User: What chemical problem does the site on this bacterial VWFA domain-containing protein pose for a 67-residue minibinder?

Target: MAEKIKRPGGELASRPLHFFWVVDCSGSMYGEKIGAVNHAIQSTIPEMVDAANDNPNAQLMLRTLKFSTGASWVTSNPVNIEDFAWDDLDAGGVTDLGKAFELLAAQLTIPPMTDRALPPVIVLLSDGQPTDDYKKSLDKLLHLPWGKKAVRIAISIGQDADGDVLQEFTGNRELVLQANNPQALVKMIKWASTAASLVSAPASRAKDLDTAADSTDTNAPLVLDMNNIPDHRDINADDVW

Starting binder: MSSSSEREERIRLILELLRAIKRAFHKYWRRSDSGGSSDDDDEILRFLYKILEILNSILDELKAEEQ

Advisor: The site is mostly loops, rich in glycine, small polar residues and aspartates. A binder must fit exposed backbone and satisfy polar groups that it strips of water, with only scattered greasy patches, such as the target's Y30, V94 and P130, to hold. All structures and outcomes here are computational predictions, and none has been measured.

User: What does K22Q/H26V do, on the binder's first helix?

Advisor: K22 hydrogen-bonds to the target's S26, S28 and T95 and forms a salt bridge with D127. H26 lies against target Q129 and P130, hydrogen-bonding to Q129 and D162. The pair is predicted to destabilize the complex. The mutant has no reliable placement, perhaps because glutamine lacks lysine's charge and valine cannot make histidine's hydrogen bonds.

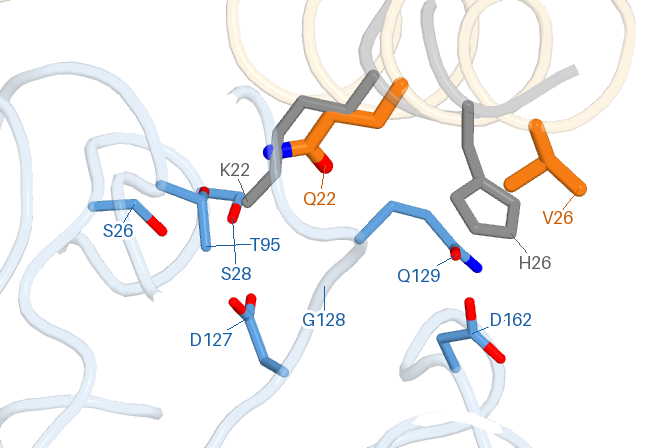
K22Q/H26V near target S26, S28, D127 and D162, with old side chains gray, new ones orange and target residues blue. Each close-up shows one of several predicted models, with close polar atoms joined by dashes; some don't hold up in repeat predictions, and the text doesn't count them.

User: And L15K/K22N/F25H/H26Y?

Advisor: Besides K22 and H26, this replaces L15, which rests on target S28, and F25, which rests on T131. The modelled interaction gets much weaker, with no dependable pose. Losing the K22 network is a plausible cause, but four substitutions share the blame.

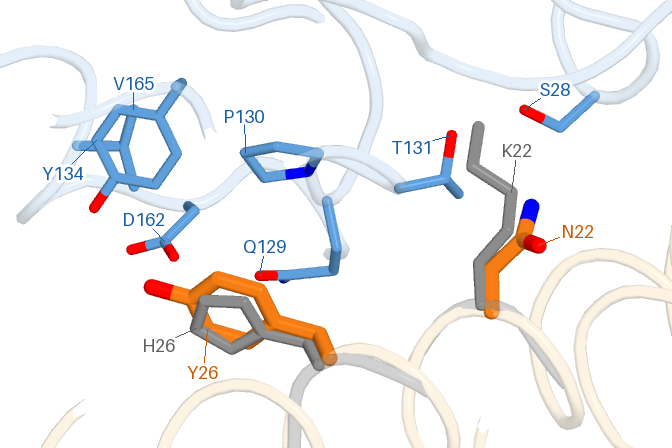
K22N and H26Y, overlaid on the earlier pose, near target S28, Q129 and D162.

User: What about R7I/W29K?

Advisor: Both sit in the first helix, where R7 makes no lasting target contact and W29 lies against target D132 and D133. Together they are predicted to destabilize the complex greatly. The binder's position becomes uncertain, and neither substitution can be singled out.

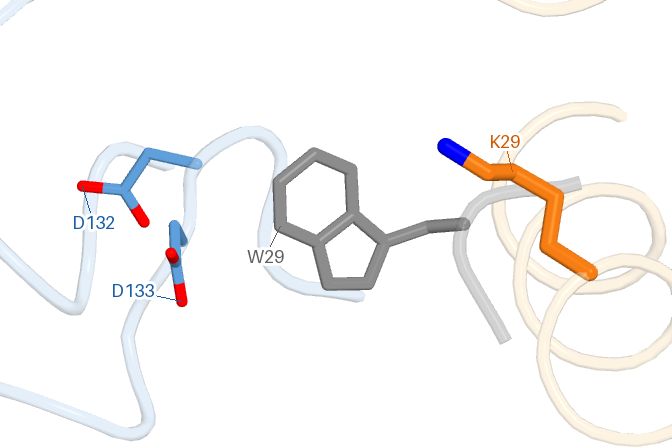
W29K, overlaid on the earlier pose, beside target D132 and D133.

User: How does K22I/F25N fare?

Advisor: It replaces the lysine paired with target D127 and the ring on T131. The modelled interaction is far weaker, and no clear pose emerges. Isoleucine offers no hydrogen bonds to that polar cluster, and asparagine has less surface than phenylalanine, so both may contribute.

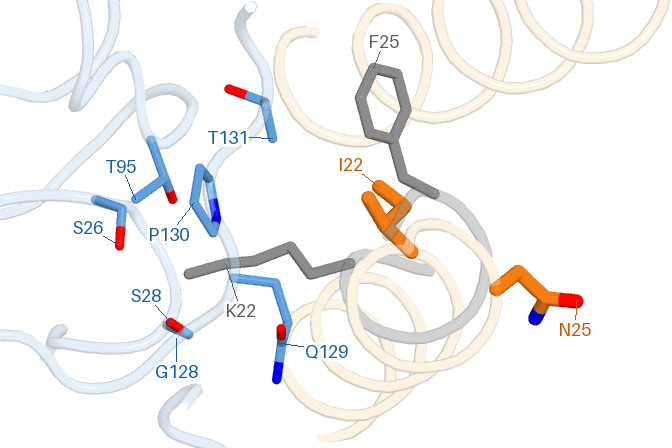
K22I/F25N, overlaid on the earlier pose, near target S26, S28, T95 and T131.

User: What happens with D33Q?

Advisor: The binder's D33, late in the first helix, forms a salt bridge with target K135. The substitution is predicted to stabilize the complex greatly, making this the running best. Q33 has no persistent target contact, and binder L52 shifts from target V94 to T131. These contacts do not explain the gain, though removing a negative charge near an aspartate-rich surface may help.

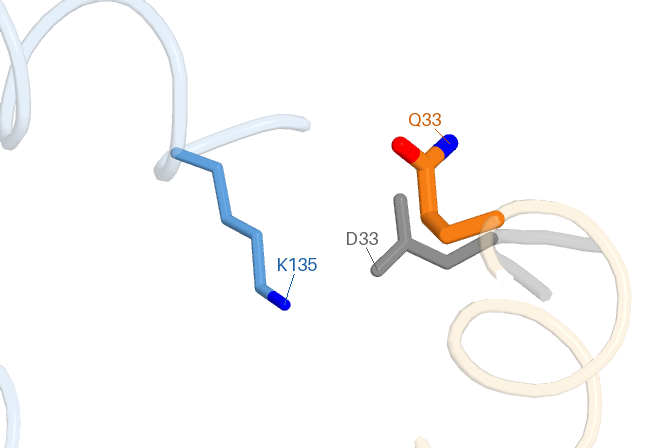
D33Q beside target K135.

User: With Q33 in place, what does W29R/L59Y do?

Advisor: W29 now lies along target D133, Y134 and K135, while L59, in the second helix, covers target G27 and Y30. The modelled interaction weakens sharply, leaving no trustworthy pose. Arginine might be repelled by K135, or tyrosine might crowd the surface at G27.

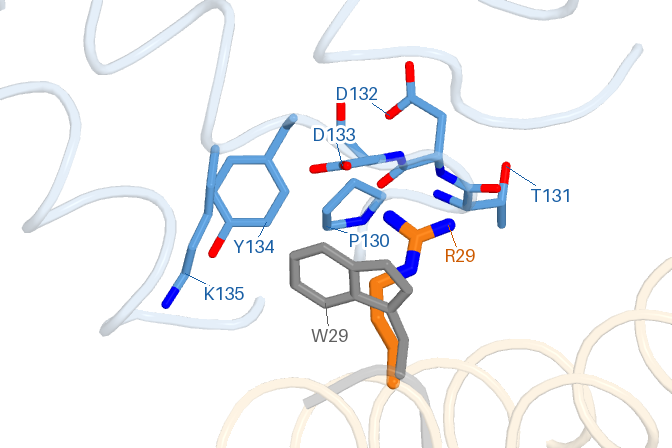
W29R, overlaid on the earlier pose, near target D133, Y134 and K135.

User: And L15V alone?

Advisor: L15 touches target S28. Predicted stability is essentially unchanged, so the running best keeps leucine. Valine still reaches S28, suggesting that a smaller nonpolar side chain suffices.

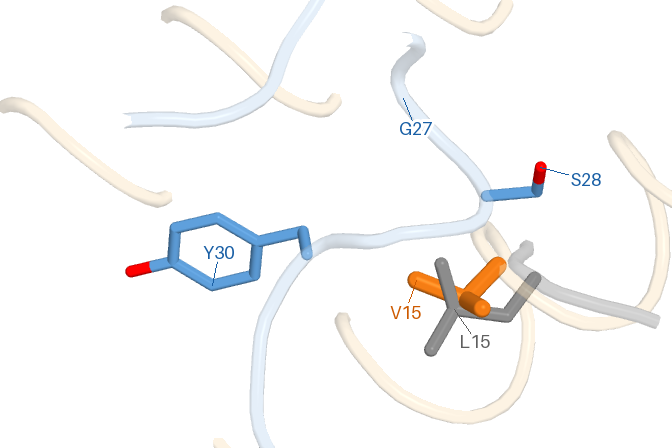
L15V near target G27, S28 and Y30.

User: What about H26Q/R30H/L59V/K63H?

Advisor: H26 contacts target Q129, P130 and D162, and R30 now pairs with D162 too. On the second helix, L59 covers target G27 and Y30, while K63 lies on Y30 and hydrogen-bonds to the A91 backbone. This set is predicted to destabilize the complex severely. No pose is convincing, possibly because both ends of the interface are disturbed at once.

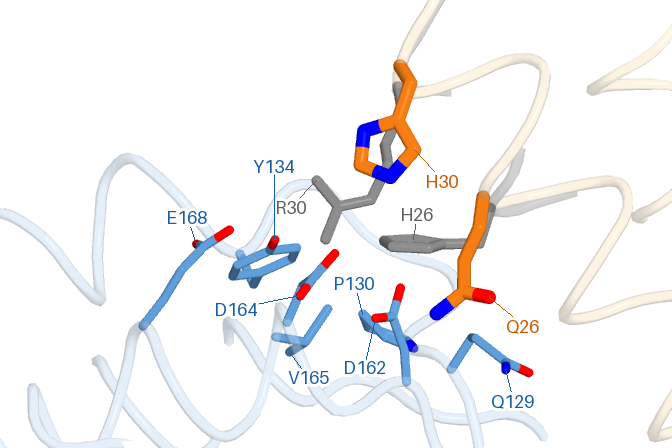
H26Q and R30H, overlaid on the earlier pose, near target Q129, P130 and D162.

User: How about Y49D/E66A, both in the second helix?

Advisor: Y49 rests on target V94, and E66 only grazes target Y30. The modelled interaction gets much weaker, and the binder's placement is unresolved. Putting a carboxylate against nonpolar valine is the likelier cost, although it is not isolated.

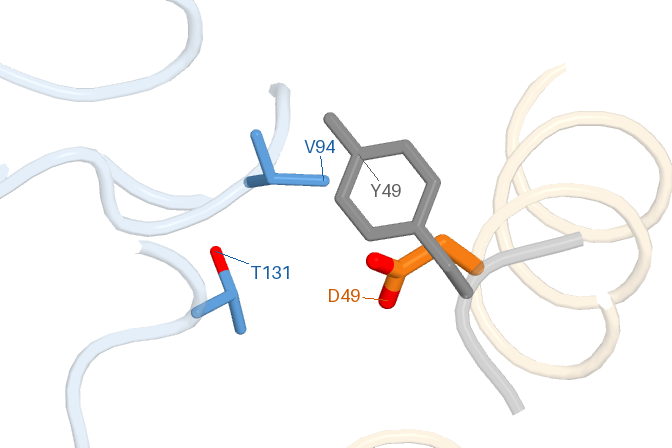
Y49D, overlaid on the earlier pose, near target V94 and T131.

User: What does L15W/R30M give?

Advisor: L15 sits on target S28, and R30 supplies a salt bridge to D162. A large destabilization is predicted, with no reliable pose. Tryptophan may be too bulky for the spot, and methionine cannot pair with a charge.

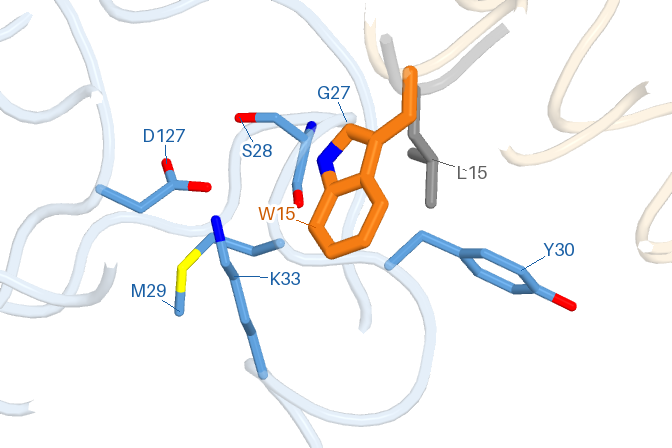
L15W near target G27, S28, Y30 and K33.

User: And L15M/F25Y/R30A/K63E?

Advisor: The original residues meet target S28, T131, D162, and Y30 with A91, respectively. The modelled interaction becomes far weaker, and its geometry is uncertain. Two positive charges are lost and a negative one is added, which probably suits this acidic surface poorly.

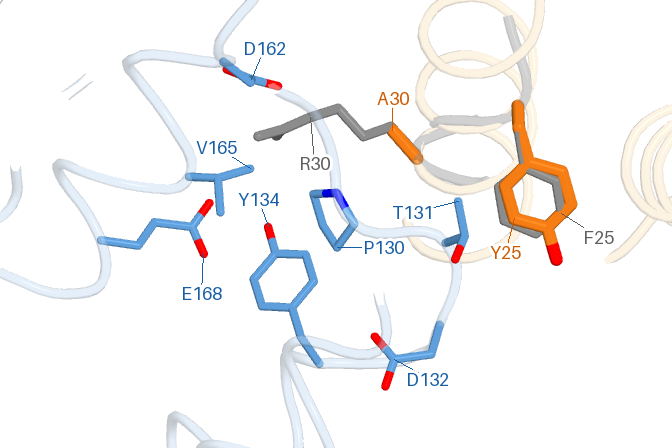
F25Y and R30A, overlaid on the earlier pose, near target T131 and D162.

User: What does F25H do by itself?

Advisor: F25 lies against target T131. The complex is predicted to be about as stable as before, and the running best stands. Histidine keeps that contact, so either flat ring seems adequate.

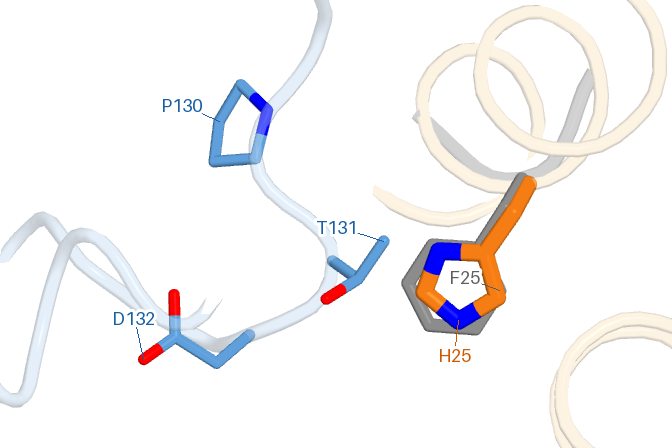
F25H near target P130, T131 and D132.

User: What about L18I/H26I?

Advisor: L18, in the first helix, covers target G27 and S28, while H26 touches Q129 and P130 and hydrogen-bonds to D162. The modelled interaction gets weaker. I18 merely brushes S28 and I26 retains only P130, although binder Y49 gains target T131. Isoleucine branches close to the backbone and may lack the shape to fill either spot.

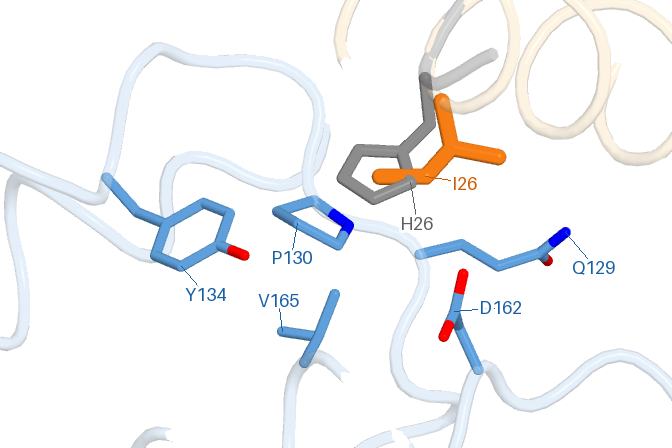
H26I near target Q129, P130 and D162.

User: How does L15V/R30K/R46K/K50E fare?

Advisor: L15 touches target S28 and R30 pairs with D162, while R46 and K50, in the second helix, have no regular target partner. The combination is predicted to stabilize the complex, and all four enter the running best. V15 touches target S28 and Y30, and K30 keeps the salt bridge. Binder R23 gains a backbone hydrogen bond with target Q129 and K63 a salt bridge to D90, while H26 loses Q129. L15V alone was neutral, so the gain probably involves the other substitutions.

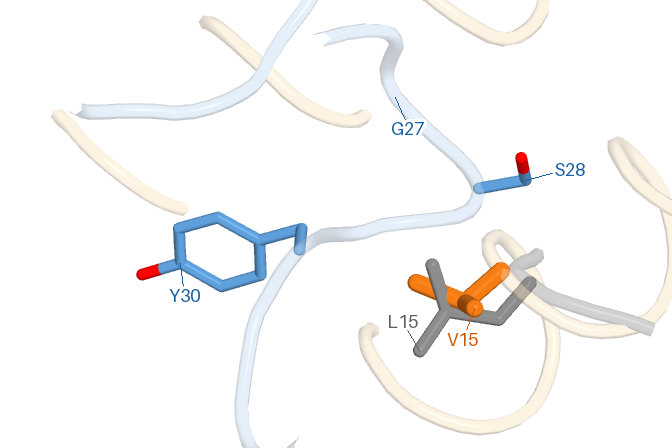
L15V near target G27, S28 and Y30.

User: From there, what does V15Y/R23S/W29Q/K30R do?

Advisor: V15 touches target S28 and Y30, R23 engages Q129 and D160, W29 lies along D133 to K135, and K30 pairs with D162. The modelled interaction weakens greatly, with no settled pose. Arginine served at position 30 before, so suspicion falls on the added bulk at 15 and the losses at 23 and 29.

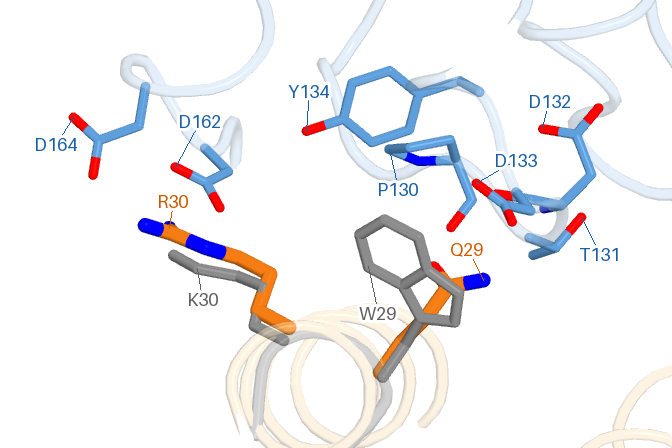
W29Q and K30R, overlaid on the earlier pose, near target D133, Y134 and D162.

User: And K22F/R23W/K30Q/K63L?

Advisor: These four residues form salt bridges with target D127, D160, D162 and D90, respectively. Replacing them is predicted to destabilize the complex heavily. No credible pose remains, probably because neutral, mostly greasy side chains leave those carboxylates without partners.

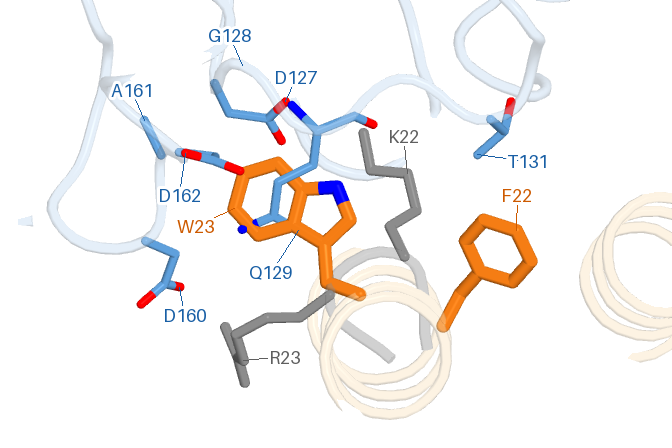
K22F and R23W, overlaid on the earlier pose, near target D127, Q129 and D160.

User: What about F25H/H26F?

Advisor: F25 rests on target T131, while H26 touches P130 and hydrogen-bonds to D162. The modelled interaction gets stronger, and the swap joins the running best. H25 keeps T131, and F26 spreads across target Q129, P130, Y134, D162 and V165. Binder L18 loses target S28, and R23 its backbone hydrogen bond. Since F25H was neutral in an earlier background, F26 is the likely source, its ring covering a partly nonpolar patch more fully than histidine or isoleucine.

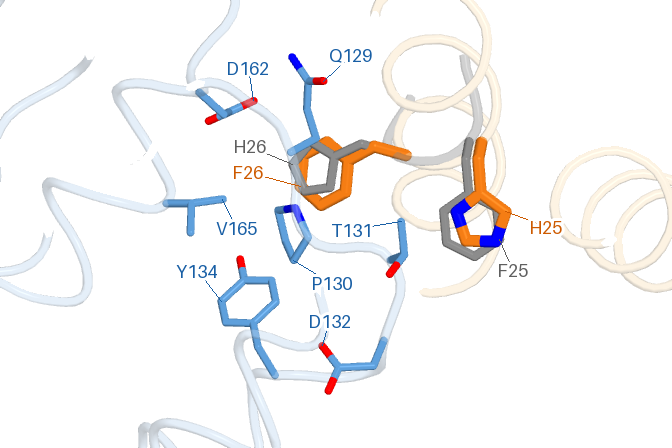
F25H/H26F near target P130, T131, Y134 and V165.

User: What does R7I do alone?

Advisor: R7, early in the first helix, has no consistent contact with the target. The substitution is predicted to destabilize the complex greatly, and the pose becomes unreliable. Contacts do not explain this, though helix stability or overall charge might. It also means the earlier R7I/W29K result cannot be pinned on W29K.

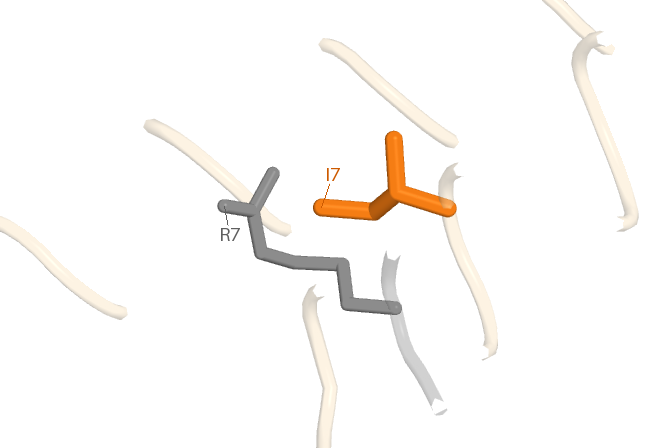
R7I, overlaid on the earlier pose, with no target residue close enough to draw.

User: Which design is best overall?

Advisor: The one carrying L15V/F25H/H26F/R30K/D33Q/R46K/K50E. Its modelled interaction is far stronger than the starting binder's, and its interface is predicted with confidence.

Final binder: MSSSSEREERIRLIVELLRAIKRAHFKYWKRSQSGGSSDDDDEILKFLYEILEILNSILDELKAEEQ

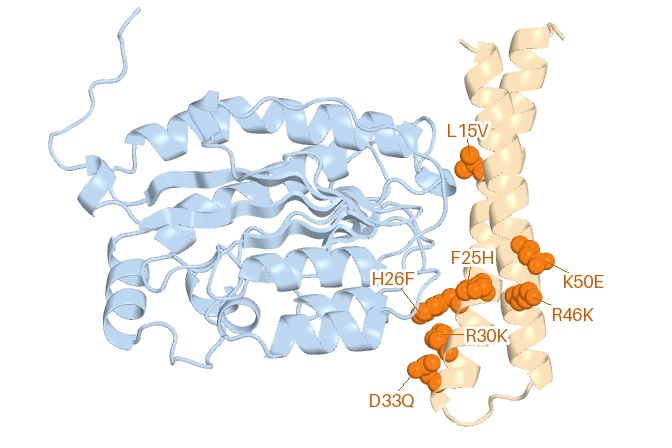
The whole final complex, with the target pale blue, the binder pale orange and side chains that differ from the start as orange spheres.

User: So what does this target want from a binder?

Advisor: The predictions favor positive side chains facing its aspartates: K22 in the cluster of target S26, S28, T95 and D127, and R19 and R23 at target D160. Every mutant lacking K22 has a weaker modelled interaction, though each carries other substitutions too.

They also favor rings along the first helix: phenylalanine at 26 over target P130, Y134 and V165, tryptophan at 29 along D133 to K135, and histidine or phenylalanine at 25 on T131. Aliphatic I11, V15, L18 and L59 cover target G27, S28 and Y30. The second helix adds Y49 on target V94, N56 and K63 bonding to the G93 and A91 backbone, and E66 hydrogen-bonding to Y30.

At binder position 33, glutamine is preferred to aspartate, despite the lost salt bridge. Isoleucine at 7 is best avoided. On the less direct evidence of combined substitutions, so are bulky rings at 15, valine or isoleucine at 26, aspartate at 49, and loss of the positive charges at 22, 23, 30 and 63.